The target is a DUF2147 domain-containing protein from Helicobacter, possibly a single domain of it: MRFILFCLFLCIGFTKDISGYYLLPKNEKGIESIVRIFKHDQKYYAYGFASKDGKSAGLDIKNPDATLRNREVRGILFVWDLENQENSNKFFNGRIYNYADGKTYYLKGESIDDMLIFKASVDSKGLFGKTLKWKKMTDEEMRDFIDKDVYFDDVQLQLDKKRK

The starting binder is a nanobody of 120 residues: QVQLQESGGGLVQAGGSLRLSCAASGSISRIVSMGWYRQAPGKQRELLASILRDGYTIYADSVKDRFTISRDNAKNTVYLQINSLKPEDTAVYYCNSRVRVRRLLNKSYWGQGTQVTVSS

Folding the sequences together gives this model.
Amino acid sequence: MRFILFCLFLCIGFTKDISGYYLLPKNEKGIESIVRIFKHDQKYYAYGFASKDGKSAGLDIKNPDATLRNREVRGILFVWDLENQENSNKFFNGRIYNYADGKTYYLKGESIDDMLIFKASVDSKGLFGKTLKWKKMTDEEMRDFIDKDVYFDDVQLQLDKKRK
Amino acid sequence: QVQLQESGGGLVQAGGSLRLSCAASGSISRIVSMGWYRQAPGKQRELLASILRDGYTIYADSVKDRFTISRDNAKNTVYLQINSLKPEDTAVYYCNSRVRVRRLLNKSYWGQGTQVTVSS
Repeated sequence: MRFILFCLFLCIGFTKDISGYYLLPKNEKGIESIVRIFKHDQKYYAYGFASKDGKSAGLDIKNPDATLRNREVRGILFVWDLENQENSNKFFNGRIYNYADGKTYYLKGESIDDMLIFKASVDSKGLFGKTLKWKKMTDEEMRDFIDKDVYFDDVQLQLDKKRK
Repeated sequence: QVQLQESGGGLVQAGGSLRLSCAASGSISRIVSMGWYRQAPGKQRELLASILRDGYTIYADSVKDRFTISRDNAKNTVYLQINSLKPEDTAVYYCNSRVRVRRLLNKSYWGQGTQVTVSS
């Protein structure tokens, strides 16, 4: 009988909706980016739209598609297709675009408290990559940034193109 | 170029409920978000709730368990359901809309406000 397994991990409520606003750690220029994660068709997506000090990330100049190099980094759908492992705090099968080098990586991770701990990697198993730590912002912390969010239909258009 | 008309305020006894409405007109196709604020005498205007274009909602912690924002897209109207009202909720309630007026630029539009008065 394997019924003892159910007593070990009555970890009730482990399927979390990670939708919301997140603060990324400071980059090399001291910029703390603000990003939004949203759910669409049982998968998670993200775009960036502000920074804590108001500095712009500029243009997407490293993009491998030359027709996209004049677009603003602000509002780019840069995470897509991230799946939640059912009944867990784990996430897998995602992709993440890095505007700094123009490359797309595999994304997996887990939710712990108010943190998302991601691994962005060149390989699908996550062996060769970097750890990213995103802190969920409270609604009160978002008060001064909600007016900087983007027109969502521009994000939806990018999502639709990826679903083709 | 967005006009906002609030309604539904008034006098209510403590413990009661009100439903505030904000009808939007004009250039509403580019609305980024709509929200509700309030300002009591001698206090700064405070955000209560916001609803984004795609339906995502944000609430101030102080009202999260009593207030609900919703939207009727057919009527271009947002609502604030305010339950379990207390005298401390007495204020002028304002509707706000943030509209994309050009690439990477939003502009705020405000209604004229509706008075909510909660009697003990």

The site centers on an acid-rich, partly helical stretch of the target from Asp139 to Asp154, which also offers the nonpolar surfaces of Ile146, Val150, Tyr151 and Phe152. The target's strand residues Tyr21 and Arg36 and loop residues Glu72 and Arg74 extend it. Below, target residues are marked as such, and all others belong to the nanobody. Numbering is sequential along each chain and follows no antibody scheme. Every structure and outcome here is a computed prediction, with no laboratory measurement behind it.

The first design puts valine in place of Ile31, lysine in place of Val32 and leucine in place of Ile58. In CDR1, Ile31 grazes target Tyr151 and Val32 rests on target Val150 and Tyr151; in CDR2, Ile58 meets target Tyr21 and Asp139. Predicted binding is much weaker. Lys32 hydrogen-bonds to the backbone of target Asp147 and Asp149, and Leu58 trades target Tyr21 for Ile146. Losing the valine's nonpolar fit may be costly, though the replacements cannot be separated. The starting sequence remains the working design, on which new replacements are made until one ranks higher.

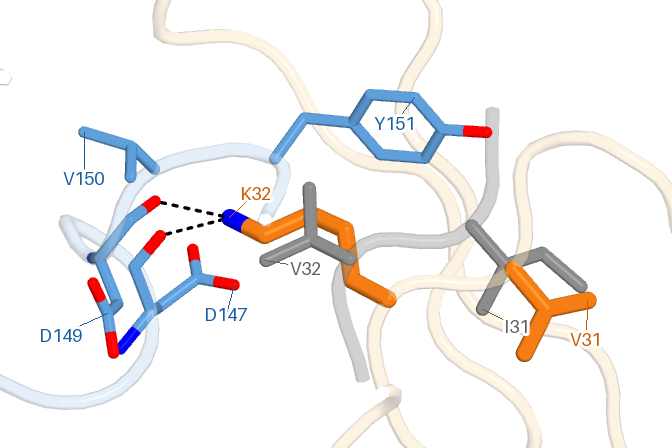
Lysine in place of Val32 and valine in place of Ile31 near target Asp147, Asp149, Val150 and Tyr151, with old side chains gray, new ones orange and target residues blue. The close-ups each come from a single predicted structure, whose polar contacts are dashed; the discussion ignores those that don't recur across predictions.

Next come alanine in place of Ile31, at the edge of target Tyr151, and glutamate in place of Asp54, a CDR2 residue that forms a salt bridge with target Arg36 and leans on target Phe152. The design ranks far lower, and the model cannot place it reliably. Since glutamate keeps the charge, either its extra length or the loss of bulk at position 31 may be responsible.

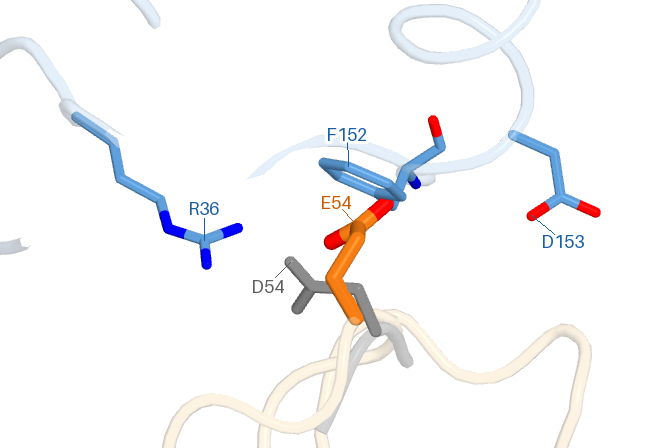
Glutamate in place of Asp54, overlaid on the earlier pose beside target Arg36, Phe152 and Asp153.

Another design has valine in place of Ser50, which has no stable partner, and tyrosine in place of Leu52, which lies against target Arg36. The modelled interface deteriorates sharply. Tyr52 hydrogen-bonds to target Tyr21 and Val50 brushes target Ile146, but Val32 and Arg53 lose their hold on target Tyr151. The added bulk in CDR2 may pry them away.

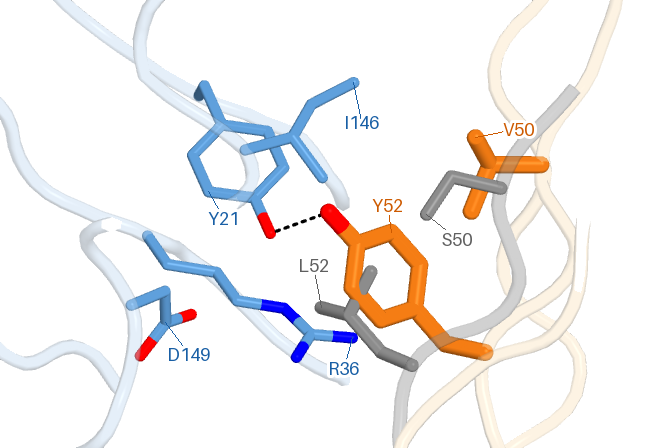
Tyrosine in place of Leu52 and valine in place of Ser50, with target Tyr21, Arg36, Ile146 and Asp149.

Methionine in place of Val32 is paired with asparagine in place of Tyr59. The valine sits on target Val150 and Tyr151, while the tyrosine bonds through its backbone to target Asp139. This is expected to be a weaker binder. The backbone bond survives, but Met32 only skims the target, suggesting that a short, branched side chain fits better there.

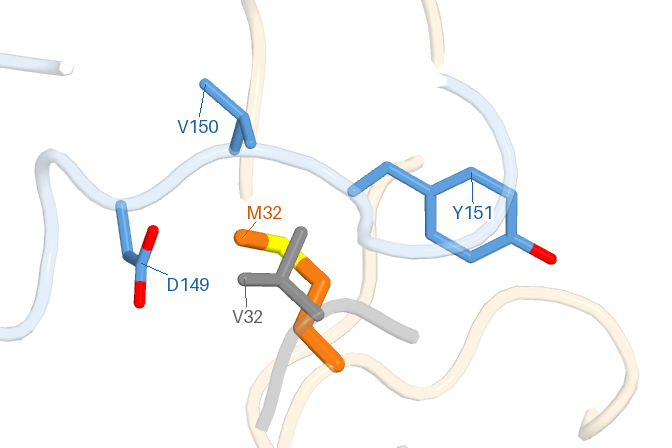
Methionine in place of Val32, beside target Asp149, Val150 and Tyr151.

A design spanning all three loops puts glutamine in place of Ser29, glutamine in place of Arg53 and valine in place of Asn106. Ser29 lightly touches target Tyr151; Arg53 hydrogen-bonds to that tyrosine, covers target Phe152 and pairs with target Asp153; Asn106 bonds to the backbone of target Asp147 and Asp149. By the model, binding is far less likely, and no dependable pose emerges. Glutamine cannot form the salt bridge, nor valine the side-chain hydrogen bonds, so either loss could contribute.

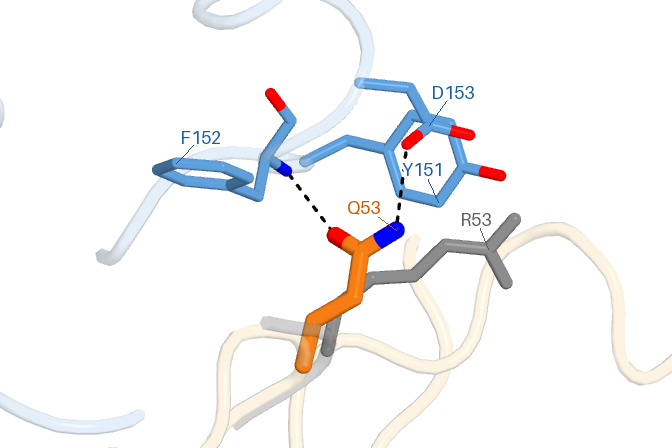
Glutamine in place of Arg53, with target Tyr151, Phe152 and Asp153.

Methionine in place of Ser50 comes with phenylalanine in place of Arg98. The serine is unengaged, whereas the CDR3 arginine lies along target Ile146 and Asp147. The design ranks lower. Met50 reaches target Ile146 and Phe98 meets target Asp147, but the nanobody shifts and Val32 leaves target Val150 and Tyr151. The new packing apparently fails to repay the displacement.

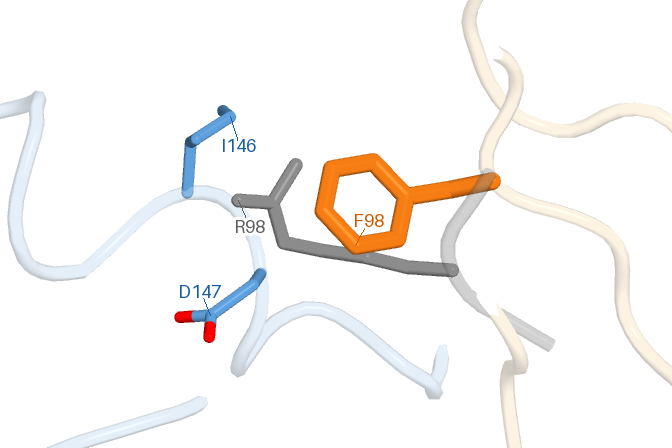
Phenylalanine in place of Arg98, beside target Ile146 and Asp147.

In CDR1, glutamine goes in place of Arg30, which rests on target Tyr151, and tryptophan in place of Ile31, which just reaches it. Predicted binding is weaker. Neither new residue holds a contact, and the pose moves, again detaching Val32. The large ring or the missing arginine may unsettle the loop.

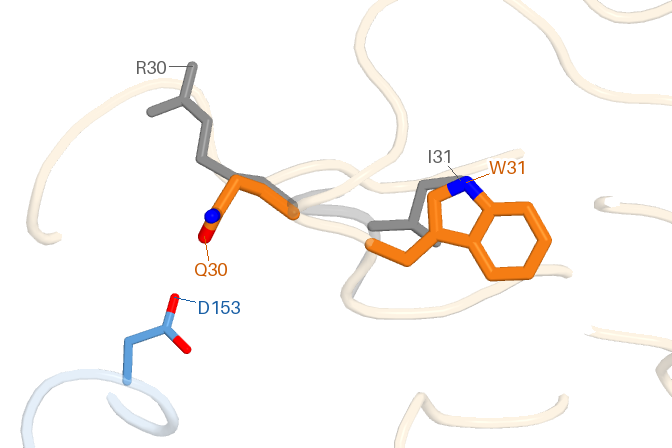
Glutamine in place of Arg30 and tryptophan in place of Ile31 near target Asp153, with the old binder overlaid on the new pose.

A single replacement puts aspartate in place of Ser108, a CDR3 residue with no lasting target contact. The design ranks far lower and has no convincing pose. No lost contact explains this; in this sequence, an added negative charge may sit poorly near the acidic site.

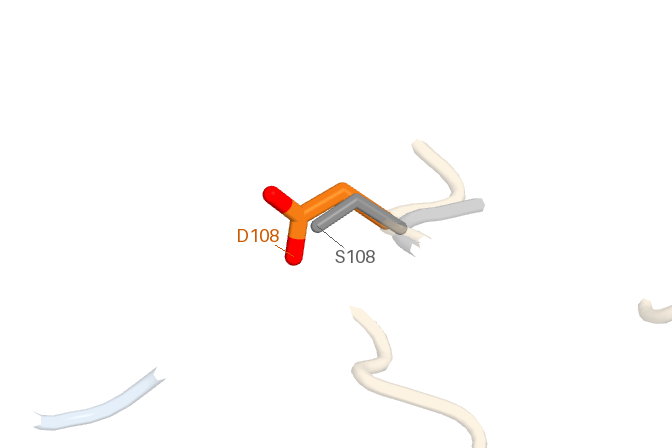
Aspartate in place of Ser108, with no target residue near enough to draw.

Methionine in place of Leu52 is combined with proline in place of Arg103. The leucine contacts target Arg36, and the CDR3 arginine grazes target Glu72. The modelled interface improves, and both replacements enter the working design. Met52 now lies against target Ile146 and Asp149, while Pro103 has no steady partner. A flexible chain may settle where the earlier tyrosine could not, and proline may stiffen the loop, but their shares are unknown.

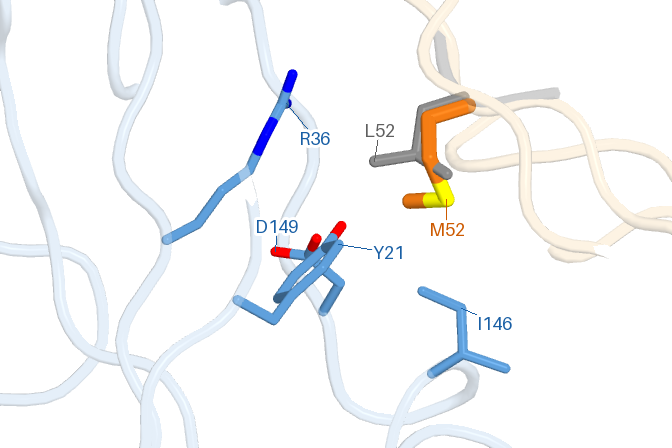
Methionine in place of Leu52, among target Tyr21, Arg36, Ile146 and Asp149.

On this background, asparagine goes in place of Arg98, which leans on target Asp147. Predicted binding is much weaker, with no trustworthy pose. The loss of a positive charge facing the acidic stretch may matter in this version of CDR3, though there are no new contacts to confirm it.

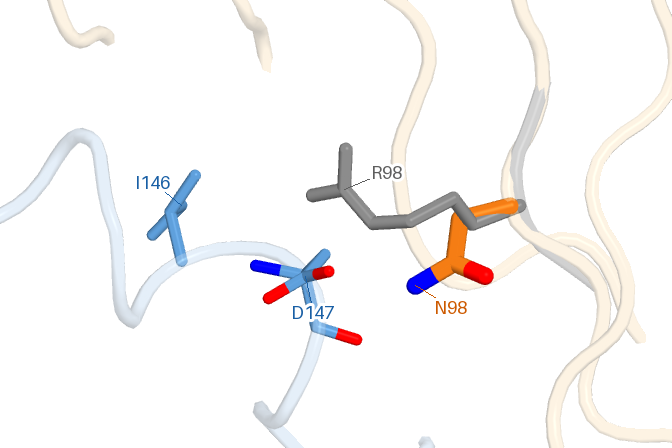
Asparagine in place of Arg98, overlaid on the earlier pose beside target Ile146 and Asp147.

Phenylalanine in place of Tyr59 removes a hydroxyl from the residue whose backbone bonds to target Asp139. The ranking is essentially unchanged, and the working design keeps tyrosine. The bond persists, as it does with asparagine, presumably because it needs only the main chain.

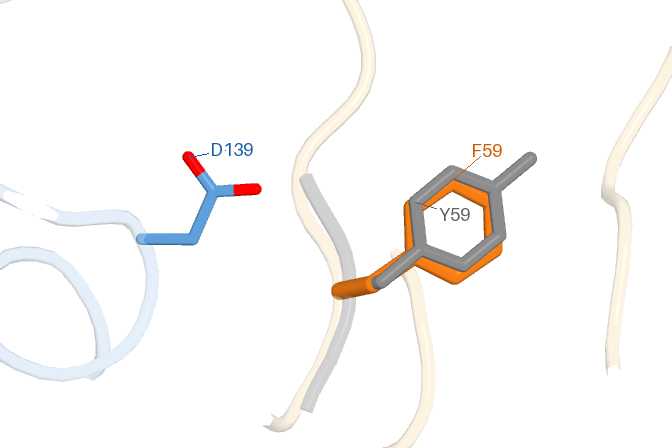
Phenylalanine in place of Tyr59, beside target Asp139.

Within CDR3, glutamine in place of Arg100 joins alanine in place of Leu105 and aspartate in place of Ser108. Only the arginine has regular partners, resting on target Tyr151 and pairing with target Asp154. This is expected to be a stronger binder and becomes the working design. Gln100 keeps the packing and bonds to the backbone of target Tyr151, while Arg30 takes over the salt bridge, an exchange that may underlie the gain. Ala105 brushes target Arg74 and Asp108 stays unengaged. The aspartate, damaging alone earlier, is tolerated in this company, which does not show that it helps.

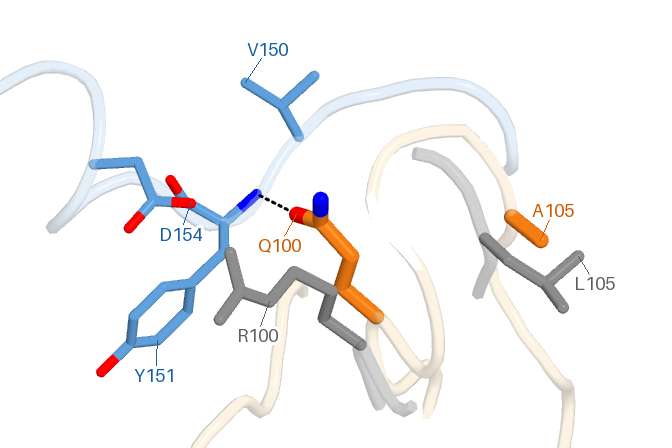
Glutamine in place of Arg100 and alanine in place of Leu105, with target Val150, Tyr151 and Asp154.

Threonine in place of Ser33 adds a methyl group at a CDR1 position without a stable contact. The design ranks lower. Thr33 scarcely reaches target Ile146, while Arg53 loses target Phe152 and Ile58 loses target Tyr21. Even this little bulk may disturb the neighboring fit.

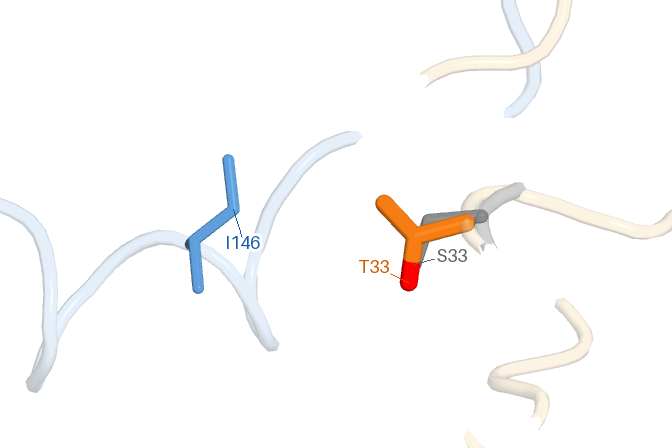
Threonine in place of Ser33, beside target Ile146.

Glutamine in place of Arg30 is now paired with leucine in place of Arg98. Arg30 engages target Tyr151 and Asp154, and Arg98 meets target Asp147. The modelled interface deteriorates greatly. Both new residues still pack, but the salt bridge vanishes, and Gln100 switches its hydrogen bond from the backbone of target Tyr151 to target Asp154. Losing that bridge is a plausible cause, as is setting a purely nonpolar side chain against an aspartate.

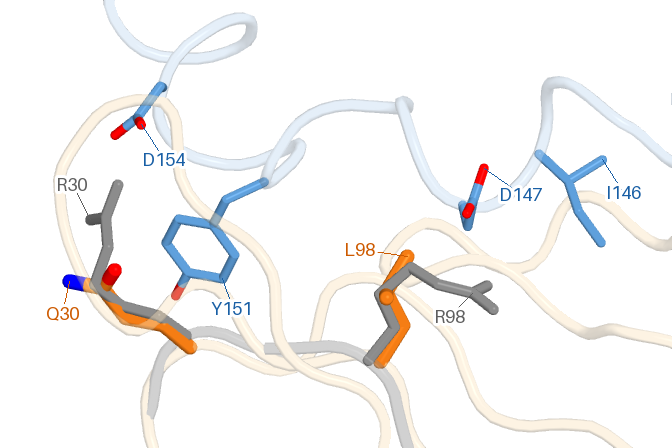
Leucine in place of Arg98 and glutamine in place of Arg30, with target Ile146, Asp147, Tyr151 and Asp154.

Tyrosine in place of Asp54 changes the partner of target Arg36 and Phe152. The model finds this design far less likely to bind and settles on no clear pose. Together with the glutamate design, this suggests that the position needs both a negative charge and a short reach.

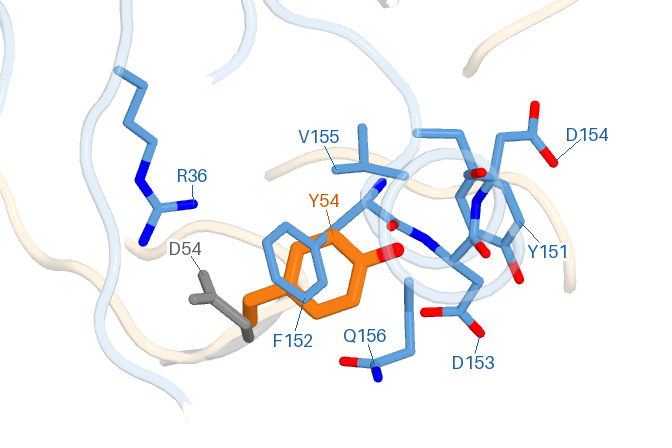
Tyrosine in place of Asp54, overlaid on the earlier pose near target Arg36 and target Tyr151 through Gln156.

Asparagine in place of Arg98 returns, with the arginine still lying against target Asp147. Predicted binding is stronger, and the replacement joins the working design. Asn98 retains the packing and hydrogen-bonds to that aspartate's backbone, as leucine and phenylalanine side chains cannot. Gln100 gains target Val150, and Asn106 bonds to target Arg74. Only positions 100, 105 and 108 distinguish this design from the earlier one with Asn98, so the rest of CDR3 appears to decide whether the short amide fits.

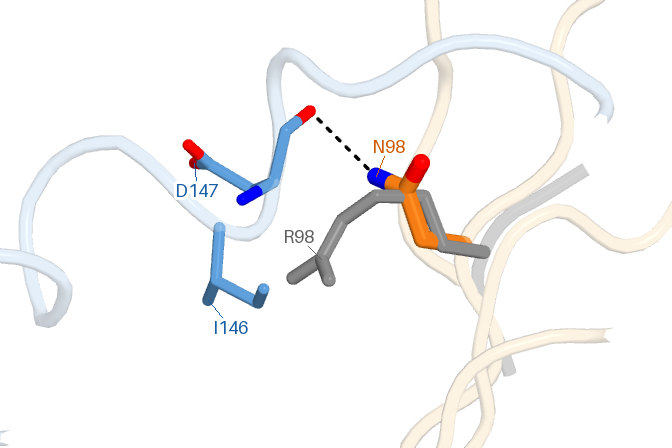
Asparagine in place of Arg98, beside target Ile146 and Asp147.

Threonine goes in place of Ile58, which spans target Asp139 and Ile146. The design is expected to be a much weaker binder. Thr58 keeps only the aspartate contact, and framework Leu47 parts from target Arg143. The smaller, more polar side chain probably leaves the nonpolar patch poorly covered.

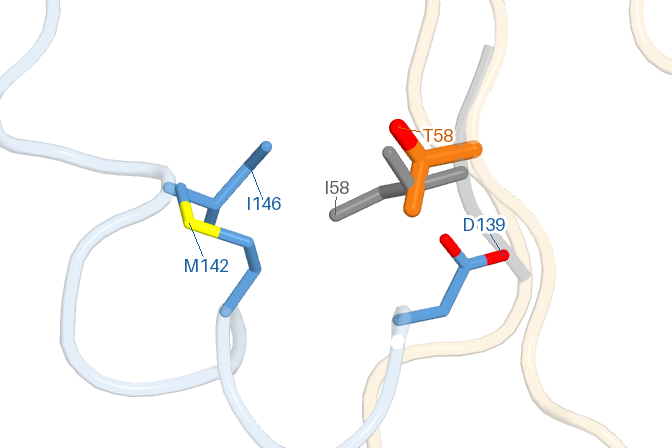
Threonine in place of Ile58, with target Asp139, Met142 and Ile146.

The best design overall carries Met52, Asn98, Gln100, Pro103, Ala105 and Asp108. It ranks far above the start, and its interface is predicted with confidence: QVQLQESGGGLVQAGGSLRLSCAASGSISRIVSMGWYRQAPGKQRELLASIMRDGYTIYADSVKDRFTISRDNAKNTVYLQINSLKPEDTAVYYCNSNVQVRPLANKDYWGQGTQVTVSS

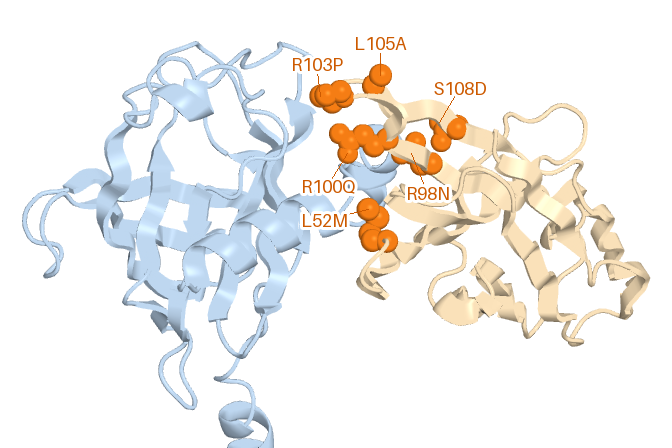
The final complex, with the target pale blue, the nanobody pale orange and side chains that differ from the start as orange spheres.

Against this target, the predictions favor a binder that surrounds target Tyr151 and matches the nearby charges. That means compact valine at position 32, arginines at 30 and 53 for target Asp154 and Asp153, and a short acid at 54 for target Arg36. They favor nonpolar cover for target Ile146, from Ile58 and probably Met52, and amides at 98, 100 and 106 that hydrogen-bond to the target's backbone. Position 59 seems to contribute mainly through its main chain.

They disfavor a larger side chain at 33, a ring at 54 and a small polar residue at 58. Added bulk at 31, 32 or 50 also accompanies lower rankings, though always alongside other replacements, and new contacts do not appear to compensate for loosening the hold on target Tyr151. Charge changes in CDR3 are best judged with the whole loop, since the same replacement can weaken predicted binding in one setting and strengthen it in another.